The target is Tlp, a small, acid-soluble spore protein from Bacillales: MPNPDNRSDNAEKLQEMVQNTVDNFNEAKERAELSNEKDRAAIEAKNQRRLESIDSLKSEIKDES

The starting nanobody, numbered sequentially along the chain: QVQLQESGGGLVQPGGSLRLSCAASGDVLSIFNAGWYRQAPGHQRELVAVKTFNGSTDYTESVKGRFTISRDNARKMVYLQMNSLKPEDTAVYYCNAKLLVARGGYLVLESYWGQGTQVTVSS

All structures and outcomes here are computer predictions, and none has been measured in the lab.

What does L29→Q in CDR1 do? It brings a predicted loss. The leucine only grazes target K58, and the glutamine candidate has no reliable pose, so the contacts leave the result unexplained.

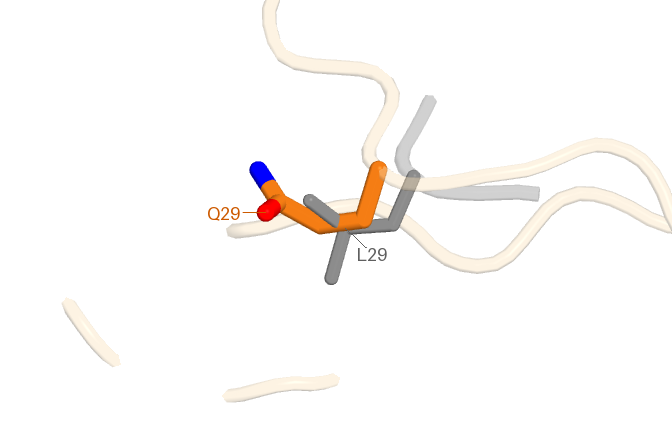
L29→Q, with the old side chain gray and the new one orange; target residues, blue in these close-ups, are too distant to appear here. These views use one predicted model apiece and draw its polar contacts as dashes; only those that persist from model to model count as bonds in the text.

How about reversing a CDR3 charge with K98→E? The prediction hardly moves, and the starting design remains the parent. Lysine rests against target Q15, while glutamate scarcely reaches it, and binder Y106 picks up target E30. The positive charge seems dispensable in this pose.

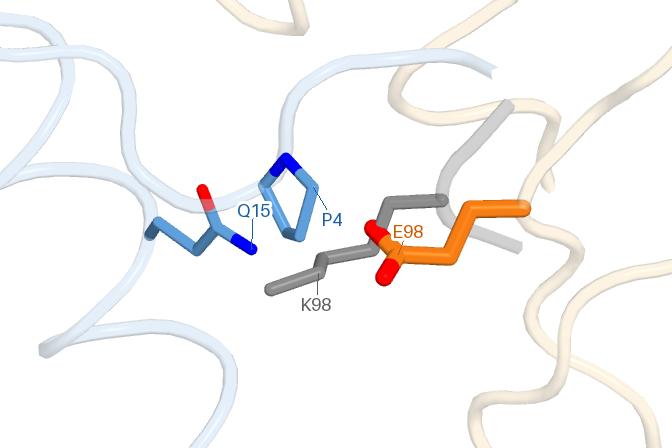
K98→E beside target P4 and Q15.

What happens with F32→Y, N54→D and L107→M, one in each CDR? The modelled interface deteriorates sharply. In the parent, F32 lies against target V18 and K58, N54 against A11, and L107 against V22 and F25, with a backbone hydrogen bond to N26. The candidate cannot be placed with confidence, and no single substitution can be blamed.

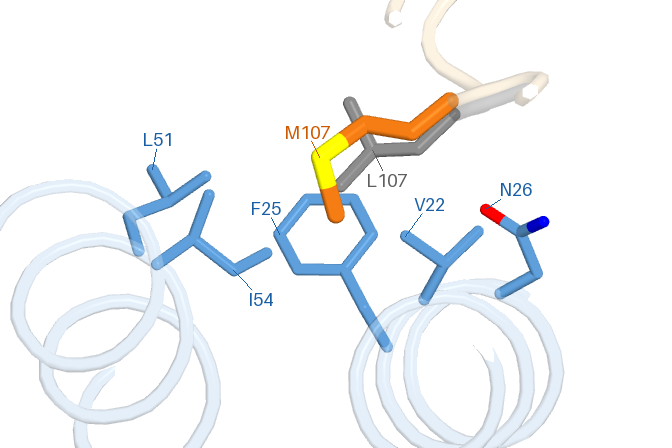
L107→M among target V22, F25, N26, L51 and I54.

How does G105→E in CDR3 fare? The result is a predicted loss, with an uncertain pose. The glycine only brushes target F25 and K29. The loop may need its flexibility or small size, since glycine allows backbone shapes that other residues resist.

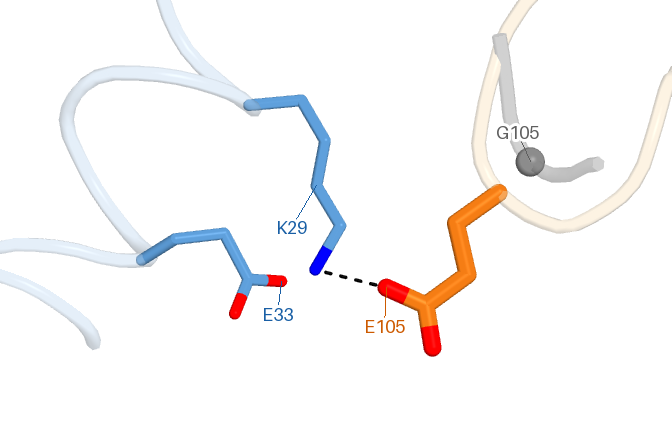
G105→E near target K29 and E33.

What comes of F53→R and S56→N in CDR2, with G105→F? A large predicted loss follows, and no dependable pose emerges. Binder F53 covers a hydrophobic patch of target L14, V18, L57 and I61, while S56 touches target R7. A charged arginine plausibly suits that patch poorly, but the other substitutions, including another replacement of G105, may contribute.

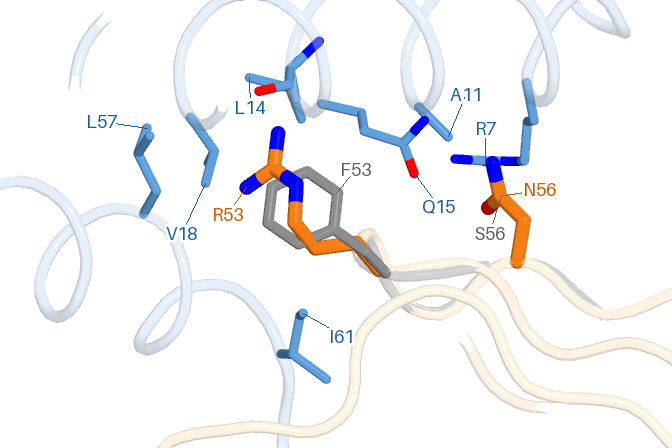
F53→R and S56→N, overlaid on the parent's pose, with target R7, A11, L14, Q15, V18, L57 and I61.

What is the effect of S30→D in CDR1? The modelled interface holds level, so the parent stays. Aspartate keeps serine's contact with target K58 and adds a salt bridge to it, but also sits near the negative target D55. Attraction and repulsion may cancel.

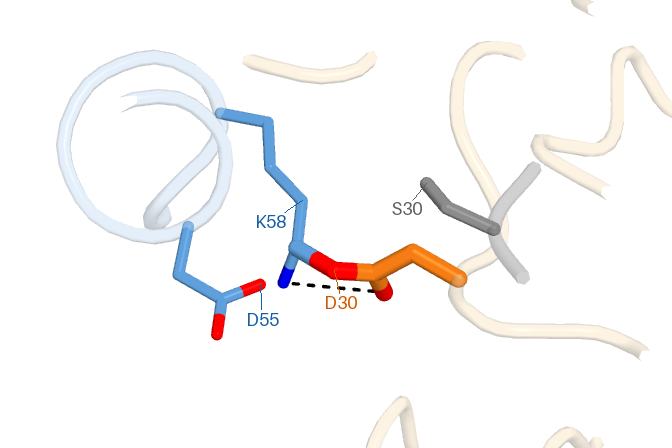
S30→D with target D55 and K58.

And F53→M and G55→F in CDR2, with G104→Q in CDR3? The prediction is essentially unchanged. Methionine keeps target L14 and V18, adds Q15 and gives up L57 and I61. The new F55 leans on target E60, while position 104 still only skims target K29. A flexible hydrophobic residue seems acceptable at 53, at least in this company.

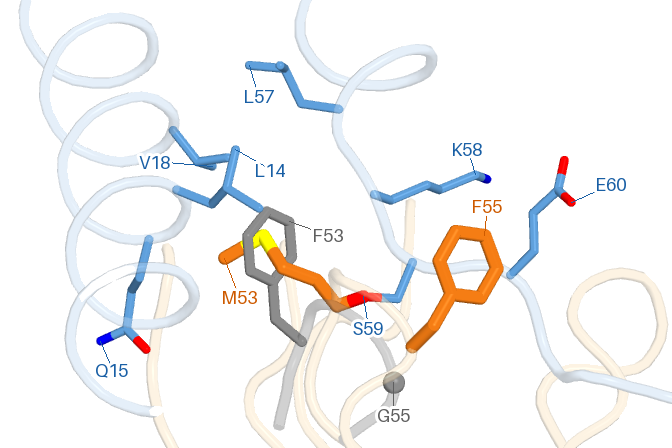
F53→M and G55→F with target L14, Q15, V18, L57, K58, S59 and E60.

Where do L29→F, S30→T and Y106→T lead? They give a predicted loss and no trustworthy pose. The parent's L29 and S30 both lie by target K58, and its Y106 packs against target N26 and K29. Threonine has much less reach than tyrosine, though the two CDR1 substitutions could matter too.

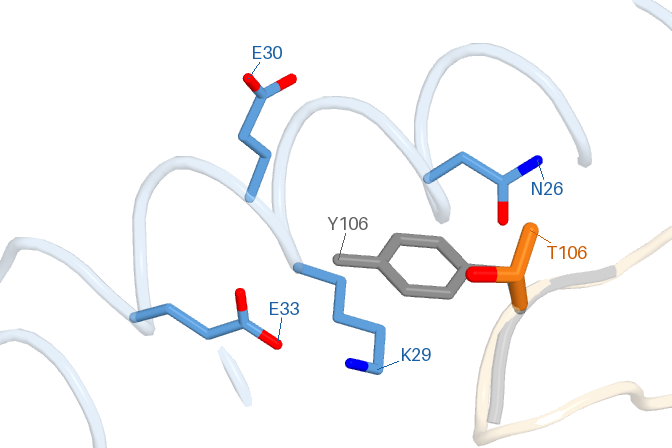
Y106→T near target N26, K29, E30 and E33.

What does Y106→V do alone? The modelled interface deteriorates, and the pose is unresolved. This isolates position 106, suggesting that a short, branched side chain cannot replace the broad ring lying along target N26 and K29.

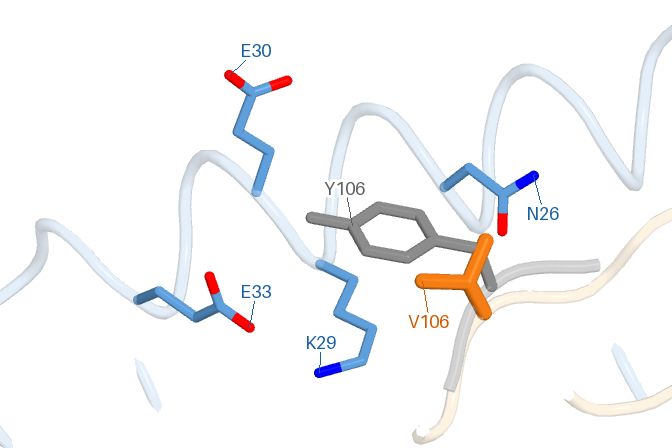
Y106→V near target N26, K29, E30 and E33.

How do F32→L, S56→R and L100→G work out? The predicted loss is large, with no convincing placement. The candidate shrinks the side chain that meets target V18 and K58, deletes the one that meets I54, and puts a positive charge where serine touched target R7. Any of these could be costly.

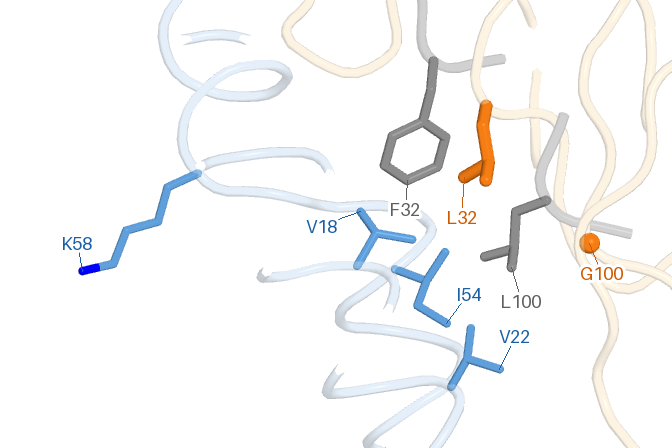
F32→L and L100→G with target V18, V22, I54 and K58.

What about S30→N in CDR1? This is a predicted gain, and the candidate becomes the parent. Asparagine keeps the contact with target K58 and adds a hydrogen bond to D55. Unlike the similarly sized aspartate, its neutral amide can donate that bond without charge repulsion, which probably explains the difference. Nearby, binder F32 gains target I54, and F53 trades target I61 for Q15.

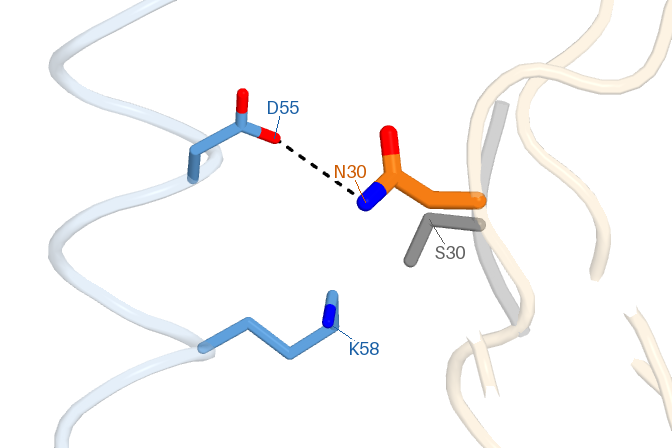
S30→N with target D55 and K58.

How does this parent respond to F53→Y, G104→F and L109→Q? Its modelled interface deteriorates. Tyrosine keeps target L14 and Q15 but exchanges V18 for A11, and F104 hardly engages target K29. Binder Q109 makes a new hydrogen bond to target Q19. However, N30 loses its bond to target D55, and F32 leaves I54 and K58 for I61, so the cost may lie in CDR1.

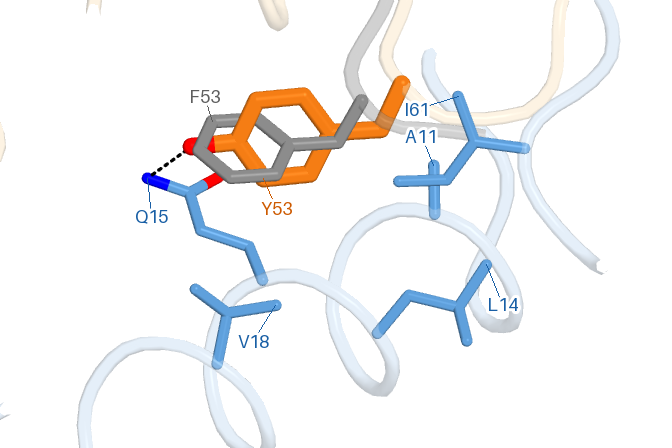
F53→Y with target A11, L14, Q15, V18 and I61.

What follows from L107→F in CDR3? A large predicted loss. Phenylalanine keeps leucine's contacts with target V22, F25 and L51, along with the backbone bond to N26. Yet the pose shifts: binder N30 swaps its bond with target D55 for one with K58, and F32 again leaves I54 and K58. The bulkier ring may fit this hydrophobic site only by displacing the rest of the nanobody.

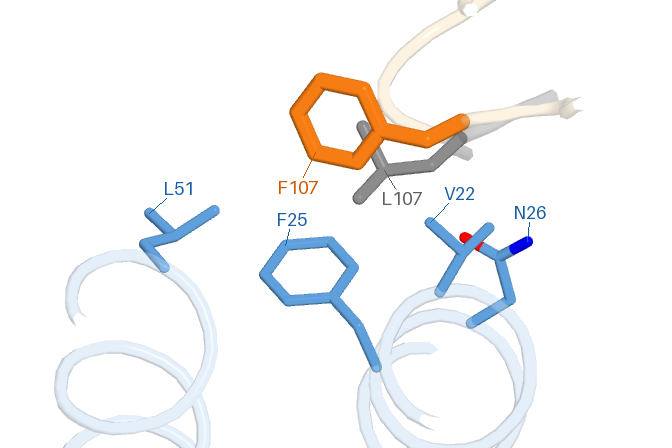
L107→F among target V22, F25, N26 and L51.

What do F32→Y, G55→L and L109→K produce together? The modelled interface improves, making this candidate the parent. Where glycine barely reached target I61, L55 packs against A11, I61 and D63. Lysine at 109 turns a glancing contact into a hydrogen bond with target Q19.

The pose also moves. Y32 leaves target V18, I54 and K58 for Q15, binder N30 redirects its hydrogen bond from D55 to Q15, and the backbone of binder I31 bonds to Q15 too. The credit belongs to the set, especially as F32→Y also featured in an earlier predicted loss.

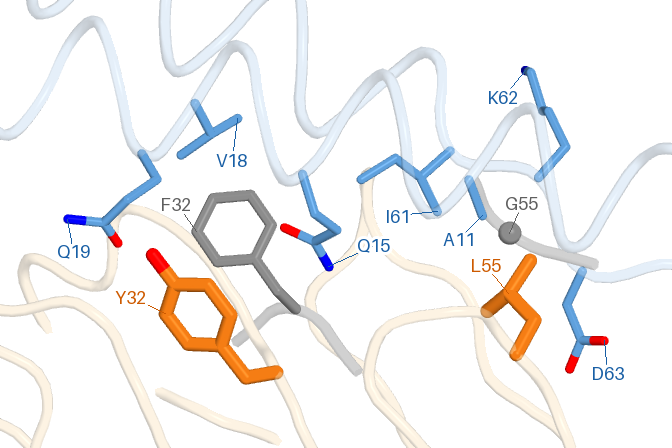
F32→Y and G55→L with target A11, Q15, V18, Q19, I61, K62 and D63.

What happens with N30→S, Y106→R and K109→A? The modelled interface deteriorates badly, leaving no credible pose. All three original side chains make hydrogen bonds in the parent: N30 to target Q15, Y106 to E33 and K109 to Q19. Disturbing them together may be too much, but their shares are unknown.

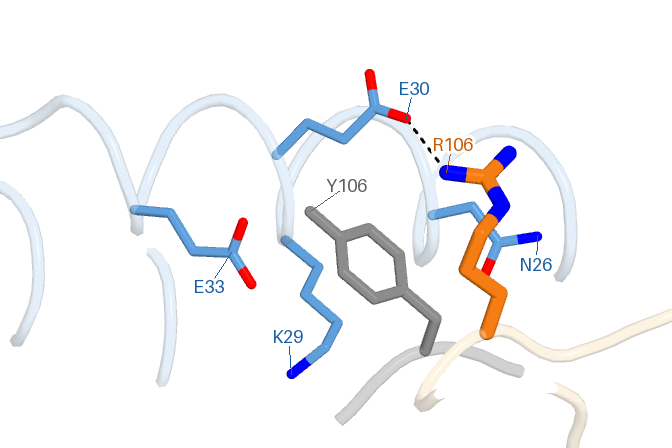
Y106→R near target N26, K29, E30 and E33.

And N30→I, Y106→R and K109→L? The predicted loss is again large. Arginine keeps target N26 and K29 and forms a salt bridge with E33, while I30 packs against target I54, K58 and I61. But the hydrogen bonds from positions 30 and 109 disappear, as do binder I31's backbone bond to Q15 and binder K51's salt bridge to target D63. The new contacts apparently cannot make up for that polar network.

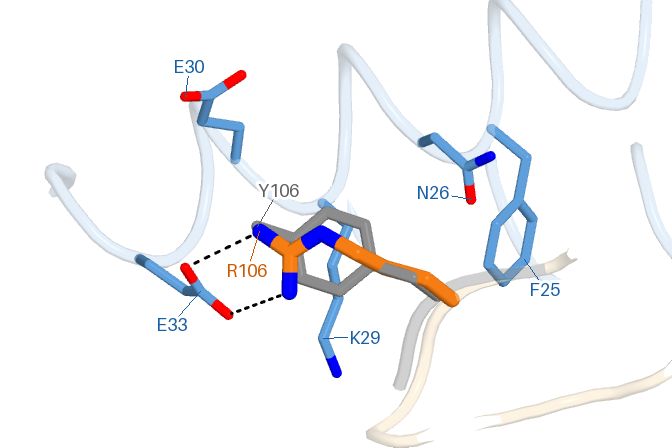
Y106→R with target F25, N26, K29, E30 and E33.

How do K51→Y and F53→H in CDR2 fare alongside L100→Y? They yield a large predicted loss and an unreliable pose. Tyrosine at 51 cannot form lysine's salt bridge with target D63. Histidine makes the ring against target E12 and Q15 more polar, and Y100 adds bulk where leucine meets target V22. The effects cannot be separated.

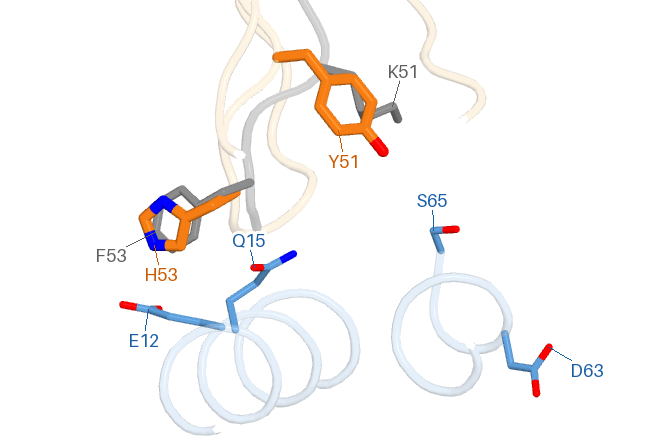
F53→H and K51→Y with target E12, Q15, D63 and S65.

What is the outcome of L55→Q, G105→A and Y106→L? The modelled interface deteriorates steeply, with no firm pose. Glutamine brings a polar group to the site by target A11, I61 and D63, and leucine lacks the hydroxyl that bonds to target E33. Losing G105 may also constrain CDR3, though none of these is isolated.

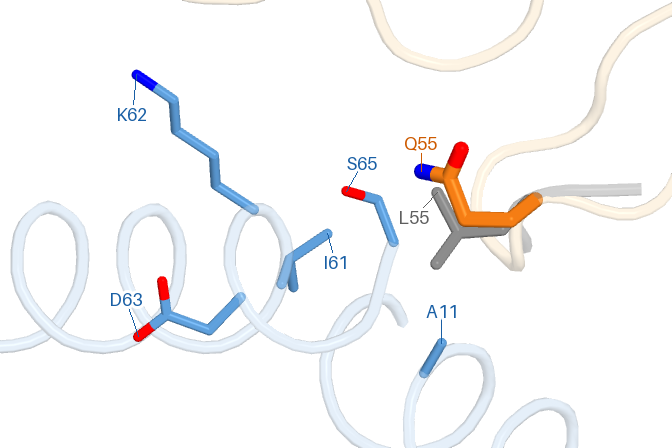
L55→Q with target A11, I61, K62, D63 and S65.

The best design carries S30→N, F32→Y, G55→L and L109→K. It is a large predicted gain over the start, with a moderately confident interface.

Its sequence is: QVQLQESGGGLVQPGGSLRLSCAASGDVLNIYNAGWYRQAPGHQRELVAVKTFNLSTDYTESVKGRFTISRDNARKMVYLQMNSLKPEDTAVYYCNAKLLVARGGYLVKESYWGQGTQVTVSS

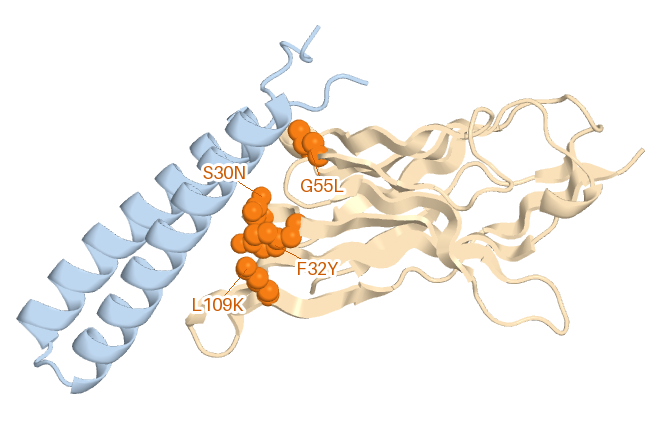
The final complex, with the target pale blue, the binder pale orange and the changed side chains as orange spheres.

So what does Tlp want from a binder? In CDR3, the predictions favor leucine at 107 against target V22, F25 and L51, tyrosine at 106 along N26, K29 and E33, and glycine at 105. In CDR1, they favor a neutral amide at 30, which ends up bonding to target Q15. Single substitutions support each of these preferences.

The support for Y32 against target Q15, hydrophobic L55 against A11 and I61, and K109 bonding to Q19 is collective. The final model also draws on binder F53 against target E12 and Q15, N54 bonding to S8, L100 against V22 and K51 paired with D63, while framework residues 71, 73 and 74 hold the target around K58 to D63.

The predictions argue against phenylalanine at 107, valine at 106, glutamate at 105, glutamine at 29, and combinations that strip the hydrogen bonds from 30 and 109. A new salt bridge alone is no guarantee of a predicted gain, because neighboring charges and the overall pose appear to matter too.